# Substitutions in an antibody Fv against a winged helix family regulator

The antibody Fv covered a surface of helices and an adjoining loop, with both hydrophobic and charged side chains, on a two-component transcriptional regulator of the winged helix family from the Microgenomates group. All structures and binding effects described here were predicted, not measured.

Target sequence, possibly a single domain: MYKILVAEDDKLLANAYKVKLAREGYDVLIAADGNEVISTIDNFVPDLIVLDLIMPKTDGFLVLEHLKKSDKWKNVPVLVSSNLSQSEDIVRATKLGADDYIVKSDLSMKVLGDKIKALLLKKGTPKP

Starting Fv: VH: EVQLVQSGAEVKKPGESLKISCKGSGYDFAFNDVGWVRQMPGKGLEWMGMIFPVASAKRYSPSFQGQVTISADKSITTAYLQWSSLKASDTAMYYCARVDDDDTSDVLDPWGQGTLVTVSS VL: DIVMTQTPLSSPVTLGQPASISCRSSQSLVNVYGYNDLSWLQQRPGQPPRLLIYKASDRFSGVPDRFSGSGAGTDFTLKISRVEAEDVGVYYCMQDLDGTHTFGGGTKVEIK

This is the structural model for those sequences.
Amino acid sequence: MYKILVAEDDKLLANAYKVKLAREGYDVLIAADGNEVISTIDNFVPDLIVLDLIMPKTDGFLVLEHLKKSDKWKNVPVLVSSNLSQSEDIVRATKLGADDYIVKSDLSMKVLGDKIKALLLKKGTPKP
Amino acid sequence: EVQLVQSGAEVKKPGESLKISCKGSGYDFAFNDVGWVRQMPGKGLEWMGMIFPVASAKRYSPSFQGQVTISADKSITTAYLQWSSLKASDTAMYYCARVDDDDTSDVLDPWGQGTLVTVSS
Amino acid sequence: DIVMTQTPLSSPVTLGQPASISCRSSQSLVNVYGYNDLSWLQQRPGQPPRLLIYKASDRFSGVPDRFSGSGAGTDFTLKISRVEAEDVGVYYCMQDLDGTHTFGGGTKVEIK
């Protein structure tokens, strides 16, 4: 059972992610901000992270950079899901190590599920 | 019973605005996409776009991008299709359908009964 | 964009005889789960469309077993084993790969 950490502050959307991904057989933990990501990641040990770049009191680009510079977490795929839709934001996230990007204004649960599955297959993410 | 009920037929003139509705019931409206489909008289089906209501996420087919606005109001479980300035070529039957994400595939069920829009001078 | 091509455009059929409808996509419809993202819809005269088949071969609830879907990748077939009067209408294939949606041009089934 793959473990997915979802960093999303919108509670309705976070619940939609959780319901969809649990139905596909994933173990899902929600973090409402970057501090919760950092404080929970060692216990949860995710196989993939869905990251919103804009959360209260959180610079999501800094969270992404932190994860990708960490020897422990740098190989865990990060799917960015964010309202930031400018090419500069997408390029910046990619340069910081984002493995894929969904613009939330284009979001569907099918696209979310497809991208997560693709990233897990591509990385050969180990299962504990 | 899962249902989509559309607003009634419309007769309009070119240049007028229009907003037609699709009200869902019997399911969790916010968590299921609503798609819009055009059928011009005597023609086949054309996908226009869809909305994921909880995120207000909208995706349009390229030929409809900028031509219509898709929206939803979760509080009354209703999706909308809207024109700011109708053209005669907008004369068509318009359907909504629930896009149910059943496991790993989209399932288009149910469909609304259709809204006939007639645009003529 | 994925182009969906249906043949034939019209299929006149004697009652009780089989009908076969072909759908070809411009690219593979196999998704990351290994399923084919292909659906078949029926539109009876004067009615909205209804779902018959999804995932290329999965019959939707309440659809008679005389309807069957087959195929994979780029080539798909809808079969009606014994056409009944209520089967008159237009049949459409539709792809839903990667969150995009495209219909085939439709095939009219009619009784001769």

Residues are numbered sequentially along each chain, not by an antibody scheme. Binder residues carry the prefix VH or VL, and all others belong to the target. Each variant was made from the running best and compared with it.

## VH F52→E, VL V32→D and VL G99→M

VH F52 in CDR-H2 lay against L107 and M109, VL V32 in CDR-L1 against D114, K117 and A118, and VL G99 in CDR-L3 grazed V111. Given these substitutions, the model expected greatly diminished binding. No reliable pose emerged. Carboxylates facing hydrophobic residues and the acidic D114 were plausible liabilities, although no single substitution could be blamed.

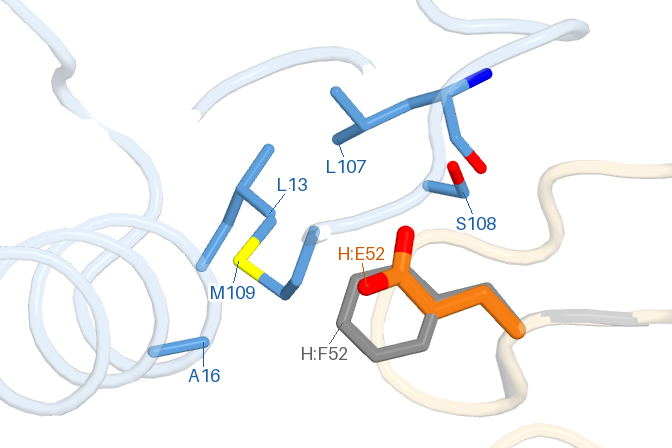
VH F52→E, overlaid on the earlier pose, with the old side chain gray, the new one orange and target residues including L107 and M109 blue. Throughout, dashed lines are the polar contacts of just the one model drawn; the text follows the consensus of the predictions, so the two can differ.

## VL Y33→S

VL Y33 in CDR-L1 rested against E24, D114 and K117 and hydrogen-bonded to E24 and the G113 backbone. With serine there, predicted binding was reduced. Serine only brushed K117, apparently too short to bridge the two helices. New contacts from VH D100 to R23 and from VH T104 to K110 and G113 did not compensate.

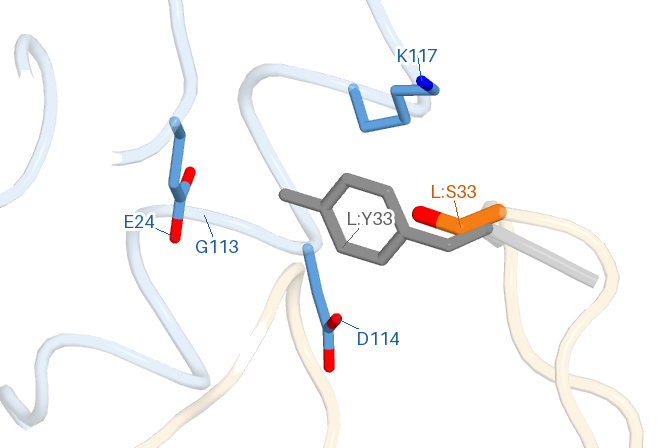
VL Y33→S beside target E24, G113, D114 and K117.

## VL N31→A, VL Y33→E and VL D98→I

VL N31 in CDR-L1 lightly touched K110, VL Y33 bridged E24 and G113, and VL D98 in CDR-L3 sat near the like-charged D114. The prediction for this combination was much worse binding. The variant could not be placed with confidence. Exchanging the ring for an acid near E24 and D114 may have outweighed any relief of repulsion at VL position 98.

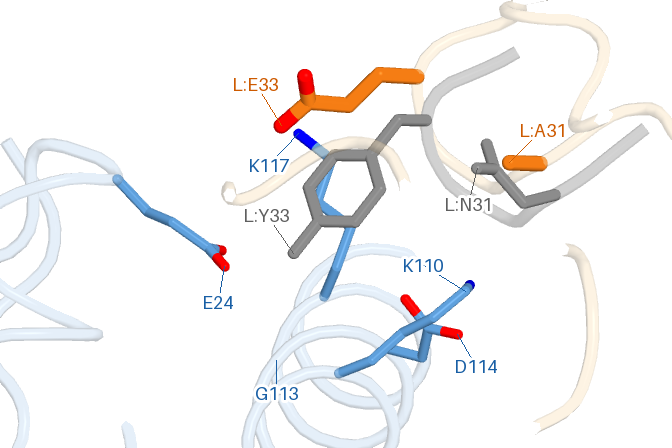
VL Y33→E and VL N31→A, overlaid on the earlier pose, near target E24, K110 and D114.

## VH A57→S, VH D102→L and VL Y33→N

VH A57 in CDR-H2 contacted S105 and L107, VH D102 in CDR-H3 had no consistent partner, and VL Y33 spanned the helices. Modelled binding worsened sharply. No dependable pose was available to explain why, but loss of the tyrosine, already costly alone, was a reasonable suspect.

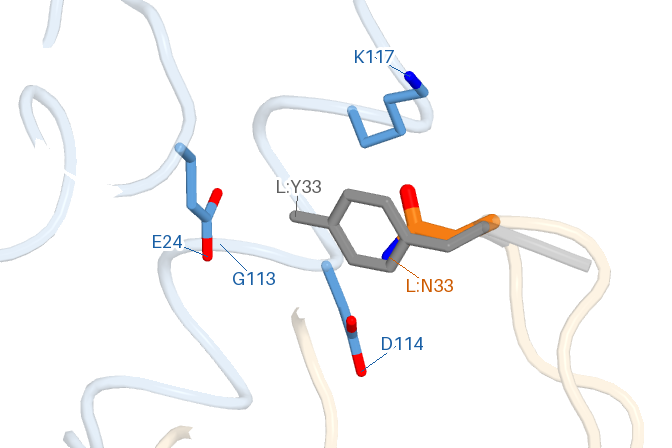
VL Y33→N with target E24, G113, D114 and K117.

## VH F52→L

The ring of VH F52 lay on L107 and M109. Its replacement by leucine greatly increased predicted affinity, and the variant became the running best. Leucine kept both partners, while VH F31 gained contact with L12 and N15, and VH A55 with L107. A smaller side chain that was still hydrophobic probably let the neighbouring loops settle closer.

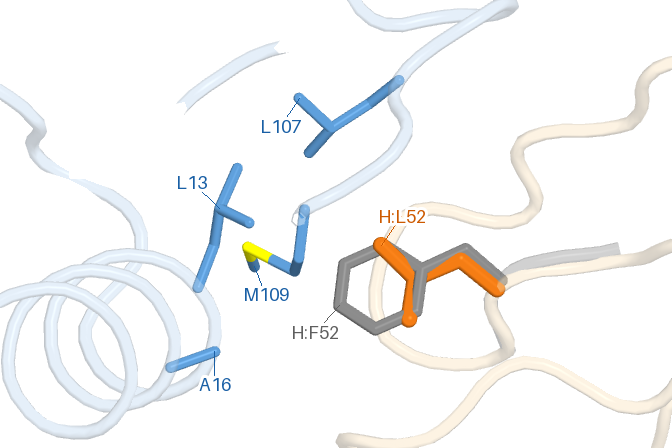
VH F52→L among target L13, A16, L107 and M109.

## VH R59→Y

In the running best, VH R59 in CDR-H2 made only glancing contact with D106. Given tyrosine, the model expected severely diminished binding. No trustworthy pose was found. So light a contact did not explain the loss, though attraction to the acidic loop residue or a poor fit for the ring may have mattered.

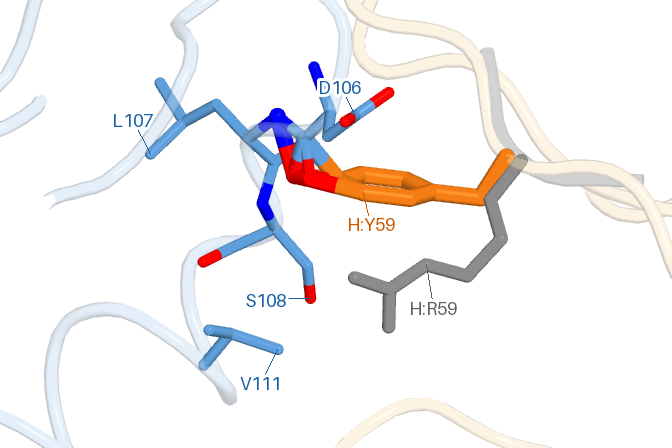
VH R59→Y near target D106, L107, S108 and V111.

## VH N32→H

VH N32 in CDR-H1 had no stable contact with the target. With histidine there, predicted binding was roughly maintained, and the substitution was not kept. Histidine just reached R23, suggesting a peripheral position.

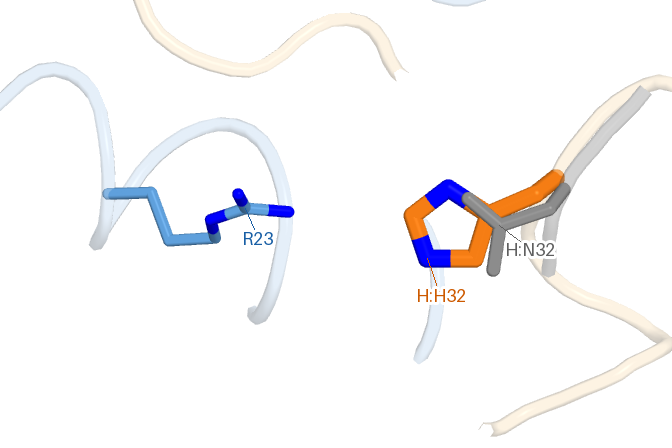
VH N32→H beside target R23.

## VH T104→Y

VH T104 in CDR-H3 skimmed K110. The prediction for tyrosine was essentially no change, and threonine stayed. The ring lay against E24, and backbone hydrogen bonds appeared from VH D101 to K20 and from VL D96 to K110. These gains may have been offset by the cost of shielding charged groups from water.

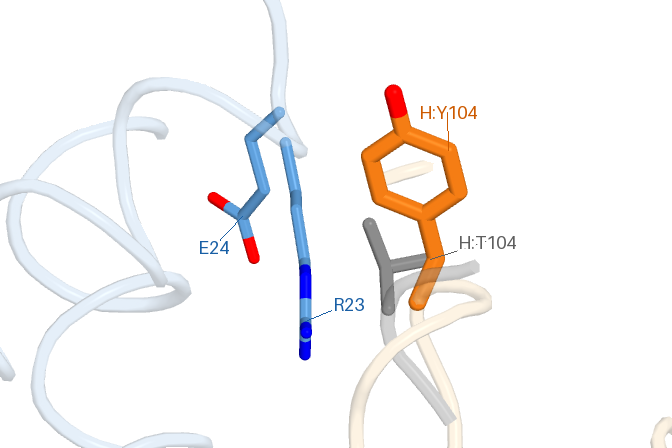
VH T104→Y with target R23 and E24.

## VH K58→G, VH D102→L and VL Y33→L

VH K58 in CDR-H2 paired backbone to backbone with S105, VH D102 now formed a salt bridge with R23, and VL Y33 retained its hydrogen bonds to E24 and G113. Computed binding worsened greatly with these substitutions. The pose was uncertain. Glycine may have loosened the loop, and leucine lacked the tyrosine hydroxyl, but the effects could not be separated.

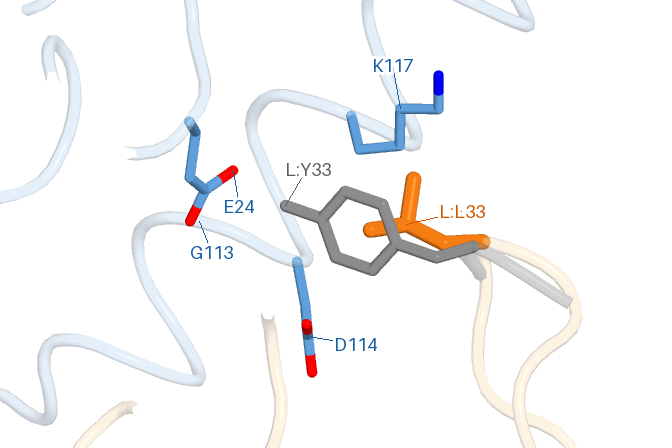
VL Y33→L, overlaid on the earlier pose, with target E24, G113, D114 and K117.

## VH F31→L, VH L52→F and VH A57→S

VH F31 in CDR-H1 covered L12, N15 and A16, VH L52 met L107 and M109, and VH A57 lay along S105 to L107. Together the substitutions greatly decreased predicted affinity. VH L31 kept only A16, and although VH S57 added a hydrogen bond to the L107 backbone, VH A55 lost L107 and VH K74 lost L12. The restored VH F52 touched the same residues as leucine, yet the earlier single substitution made it a likely contributor.

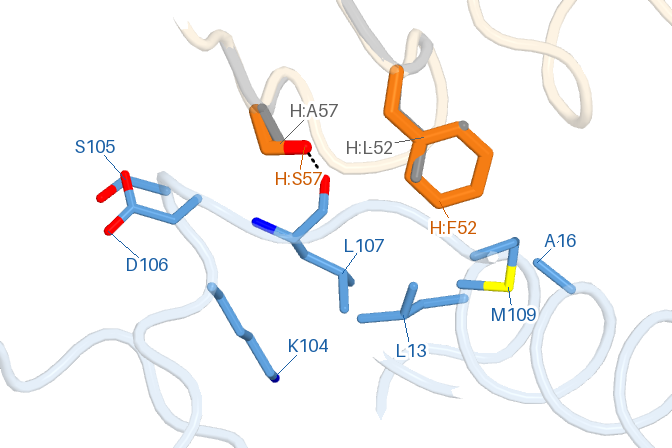
VH A57→S and VH L52→F near target S105, D106, L107 and M109.

## VH D102→L

VH D102, the salt-bridge partner of R23, was next replaced alone. Given leucine, the model expected improved binding, and this variant became the running best. Leucine found no steady partner, while contact with K110 passed from VH D101 to VH D106. The contacts did not readily explain the gain; removing a charge may have eased repulsion within the very acidic CDR-H3. The earlier combinations containing this substitution had probably suffered from their other changes.

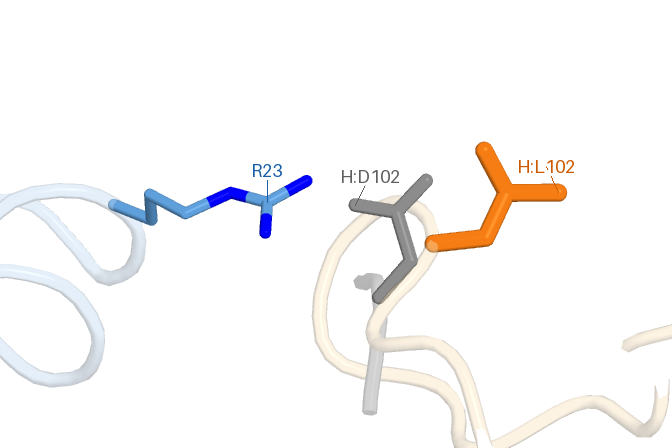
VH D102→L beside target R23.

## VL D96→N

VL D96 in CDR-L3 made marginal contact with K110. With asparagine there, predicted binding was about the same, and the running best stood. The amide touched K110 just as lightly, suggesting that the negative charge contributed little.

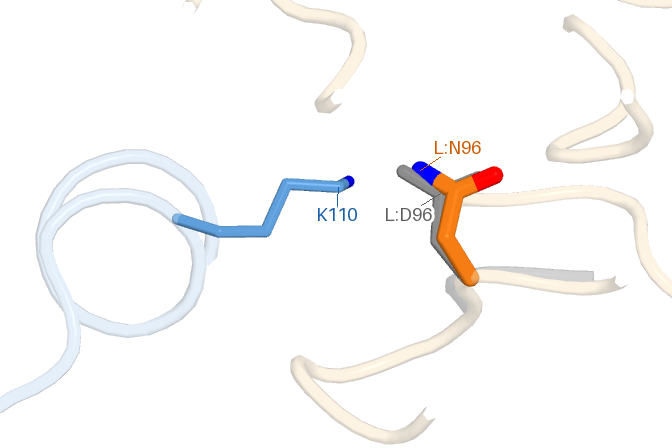
VL D96→N beside target K110.

## VL V32→S

VL V32 sat against D114, K117 and A118. The prediction for serine was worse binding. Serine hydrogen-bonded to the D114 backbone and stayed against D114 and K117, but lost A118, while VL Y33 added packing with E24 and G113. Valine's nonpolar coverage of this helix seemed to be worth more than the extra hydrogen bond.

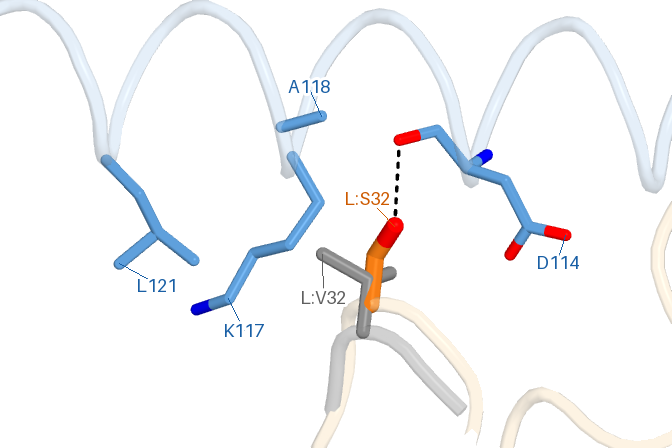
VL V32→S with target D114, K117, A118 and L121.

## VH A30→L, VH F31→L and VL D37→Y

VH A30 in CDR-H1 scarcely reached L12, VH F31 covered L12, N15, A16 and V19, and VL D37 in CDR-L1 formed a salt bridge with K110. Modelled binding improved, and all three substitutions were carried forward.

VH L30 packed against L12 and VH L31 against A16 and V19, whereas VL Y37 only grazed K110. VH D101 gained a salt bridge to R23, and hydrogen bonds formed from the VH T104 backbone to K110 and from VL N31 to D114. VH A55, VH A57 and VH K74 lost contact with L107, S105 and L12, respectively. The adjacent leucines may have shared the hydrophobic helix face well, but no substitution's contribution was isolated.

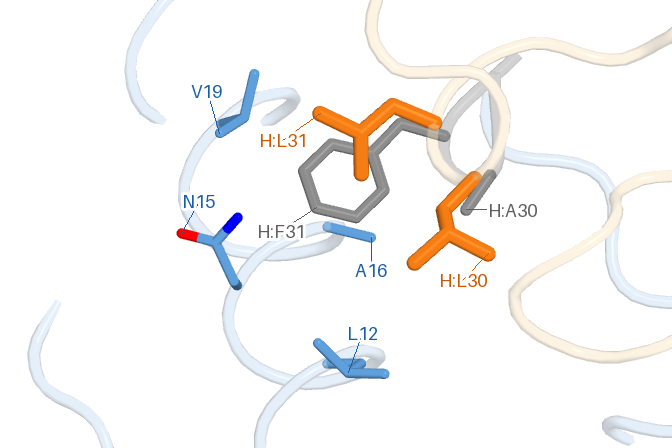
VH F31→L and VH A30→L with target L12, N15, A16 and V19.

## VL D96→Y

The backbone of VL D96 now hydrogen-bonded to K110. Tyrosine at this position decreased predicted affinity. It kept that bond and added packing with K110, but the newly gained salt bridge and hydrogen bonds of VH D101, VH T104 and VL N31 disappeared. VH A57 regained S105 and the VH D101 backbone bonded to R23, apparently without making up the loss. Since the similarly sized asparagine had been tolerated in place of aspartate, bulk was a likelier cause than charge.

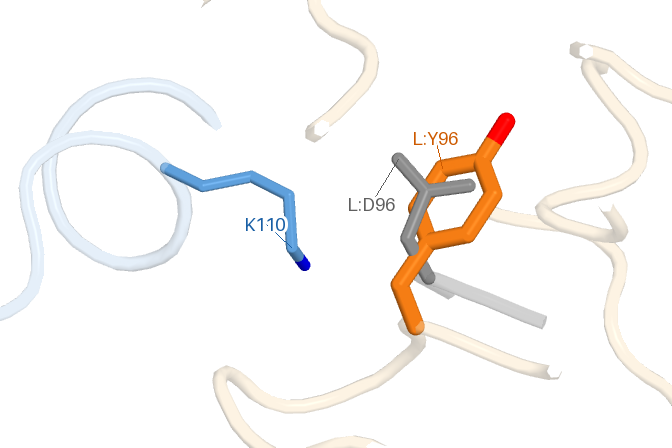
VL D96→Y beside target K110.

## The resulting Fv and the target's preferences

The best design overall carried VH A30→L, VH F31→L, VH F52→L, VH D102→L and VL D37→Y. It was predicted to bind far better than the start, with a confidently modelled interface.

Final Fv: VH: EVQLVQSGAEVKKPGESLKISCKGSGYDFLLNDVGWVRQMPGKGLEWMGMILPVASAKRYSPSFQGQVTISADKSITTAYLQWSSLKASDTAMYYCARVDDLDTSDVLDPWGQGTLVTVSS VL: DIVMTQTPLSSPVTLGQPASISCRSSQSLVNVYGYNYLSWLQQRPGQPPRLLIYKASDRFSGVPDRFSGSGAGTDFTLKISRVEAEDVGVYYCMQDLDGTHTFGGGTKVEIK

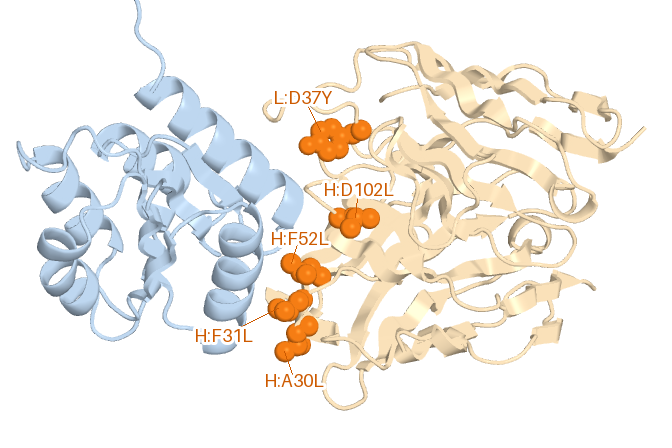
The final complex, with the target pale blue, the binder pale orange and side chains that differ from the start as orange spheres.

The predictions favored aliphatic side chains over the patch formed by L12, L13, A16, V19, L107 and M109. Leucine in place of phenylalanine at VH position 52 was the clearest case. VH L30 and VH L31 were supported only in combination, and VH V54 completed the cover untested. Along the target loop, the favored design kept the backbone pairing of VH K58 and arginine at VH position 59.

On the charged side, the predictions favored tyrosine at VL position 33 to bridge E24 and G113, and nonpolar valine at VL position 32 to reach A118. VH D101 paired with K20 and R23, whereas the acid at VH position 102 was better replaced by leucine. The predictions argued against aromatic rings at VH positions 52 and 59 and VL position 96, and against small polar residues at VL positions 32 and 33, even where a substitution added a contact.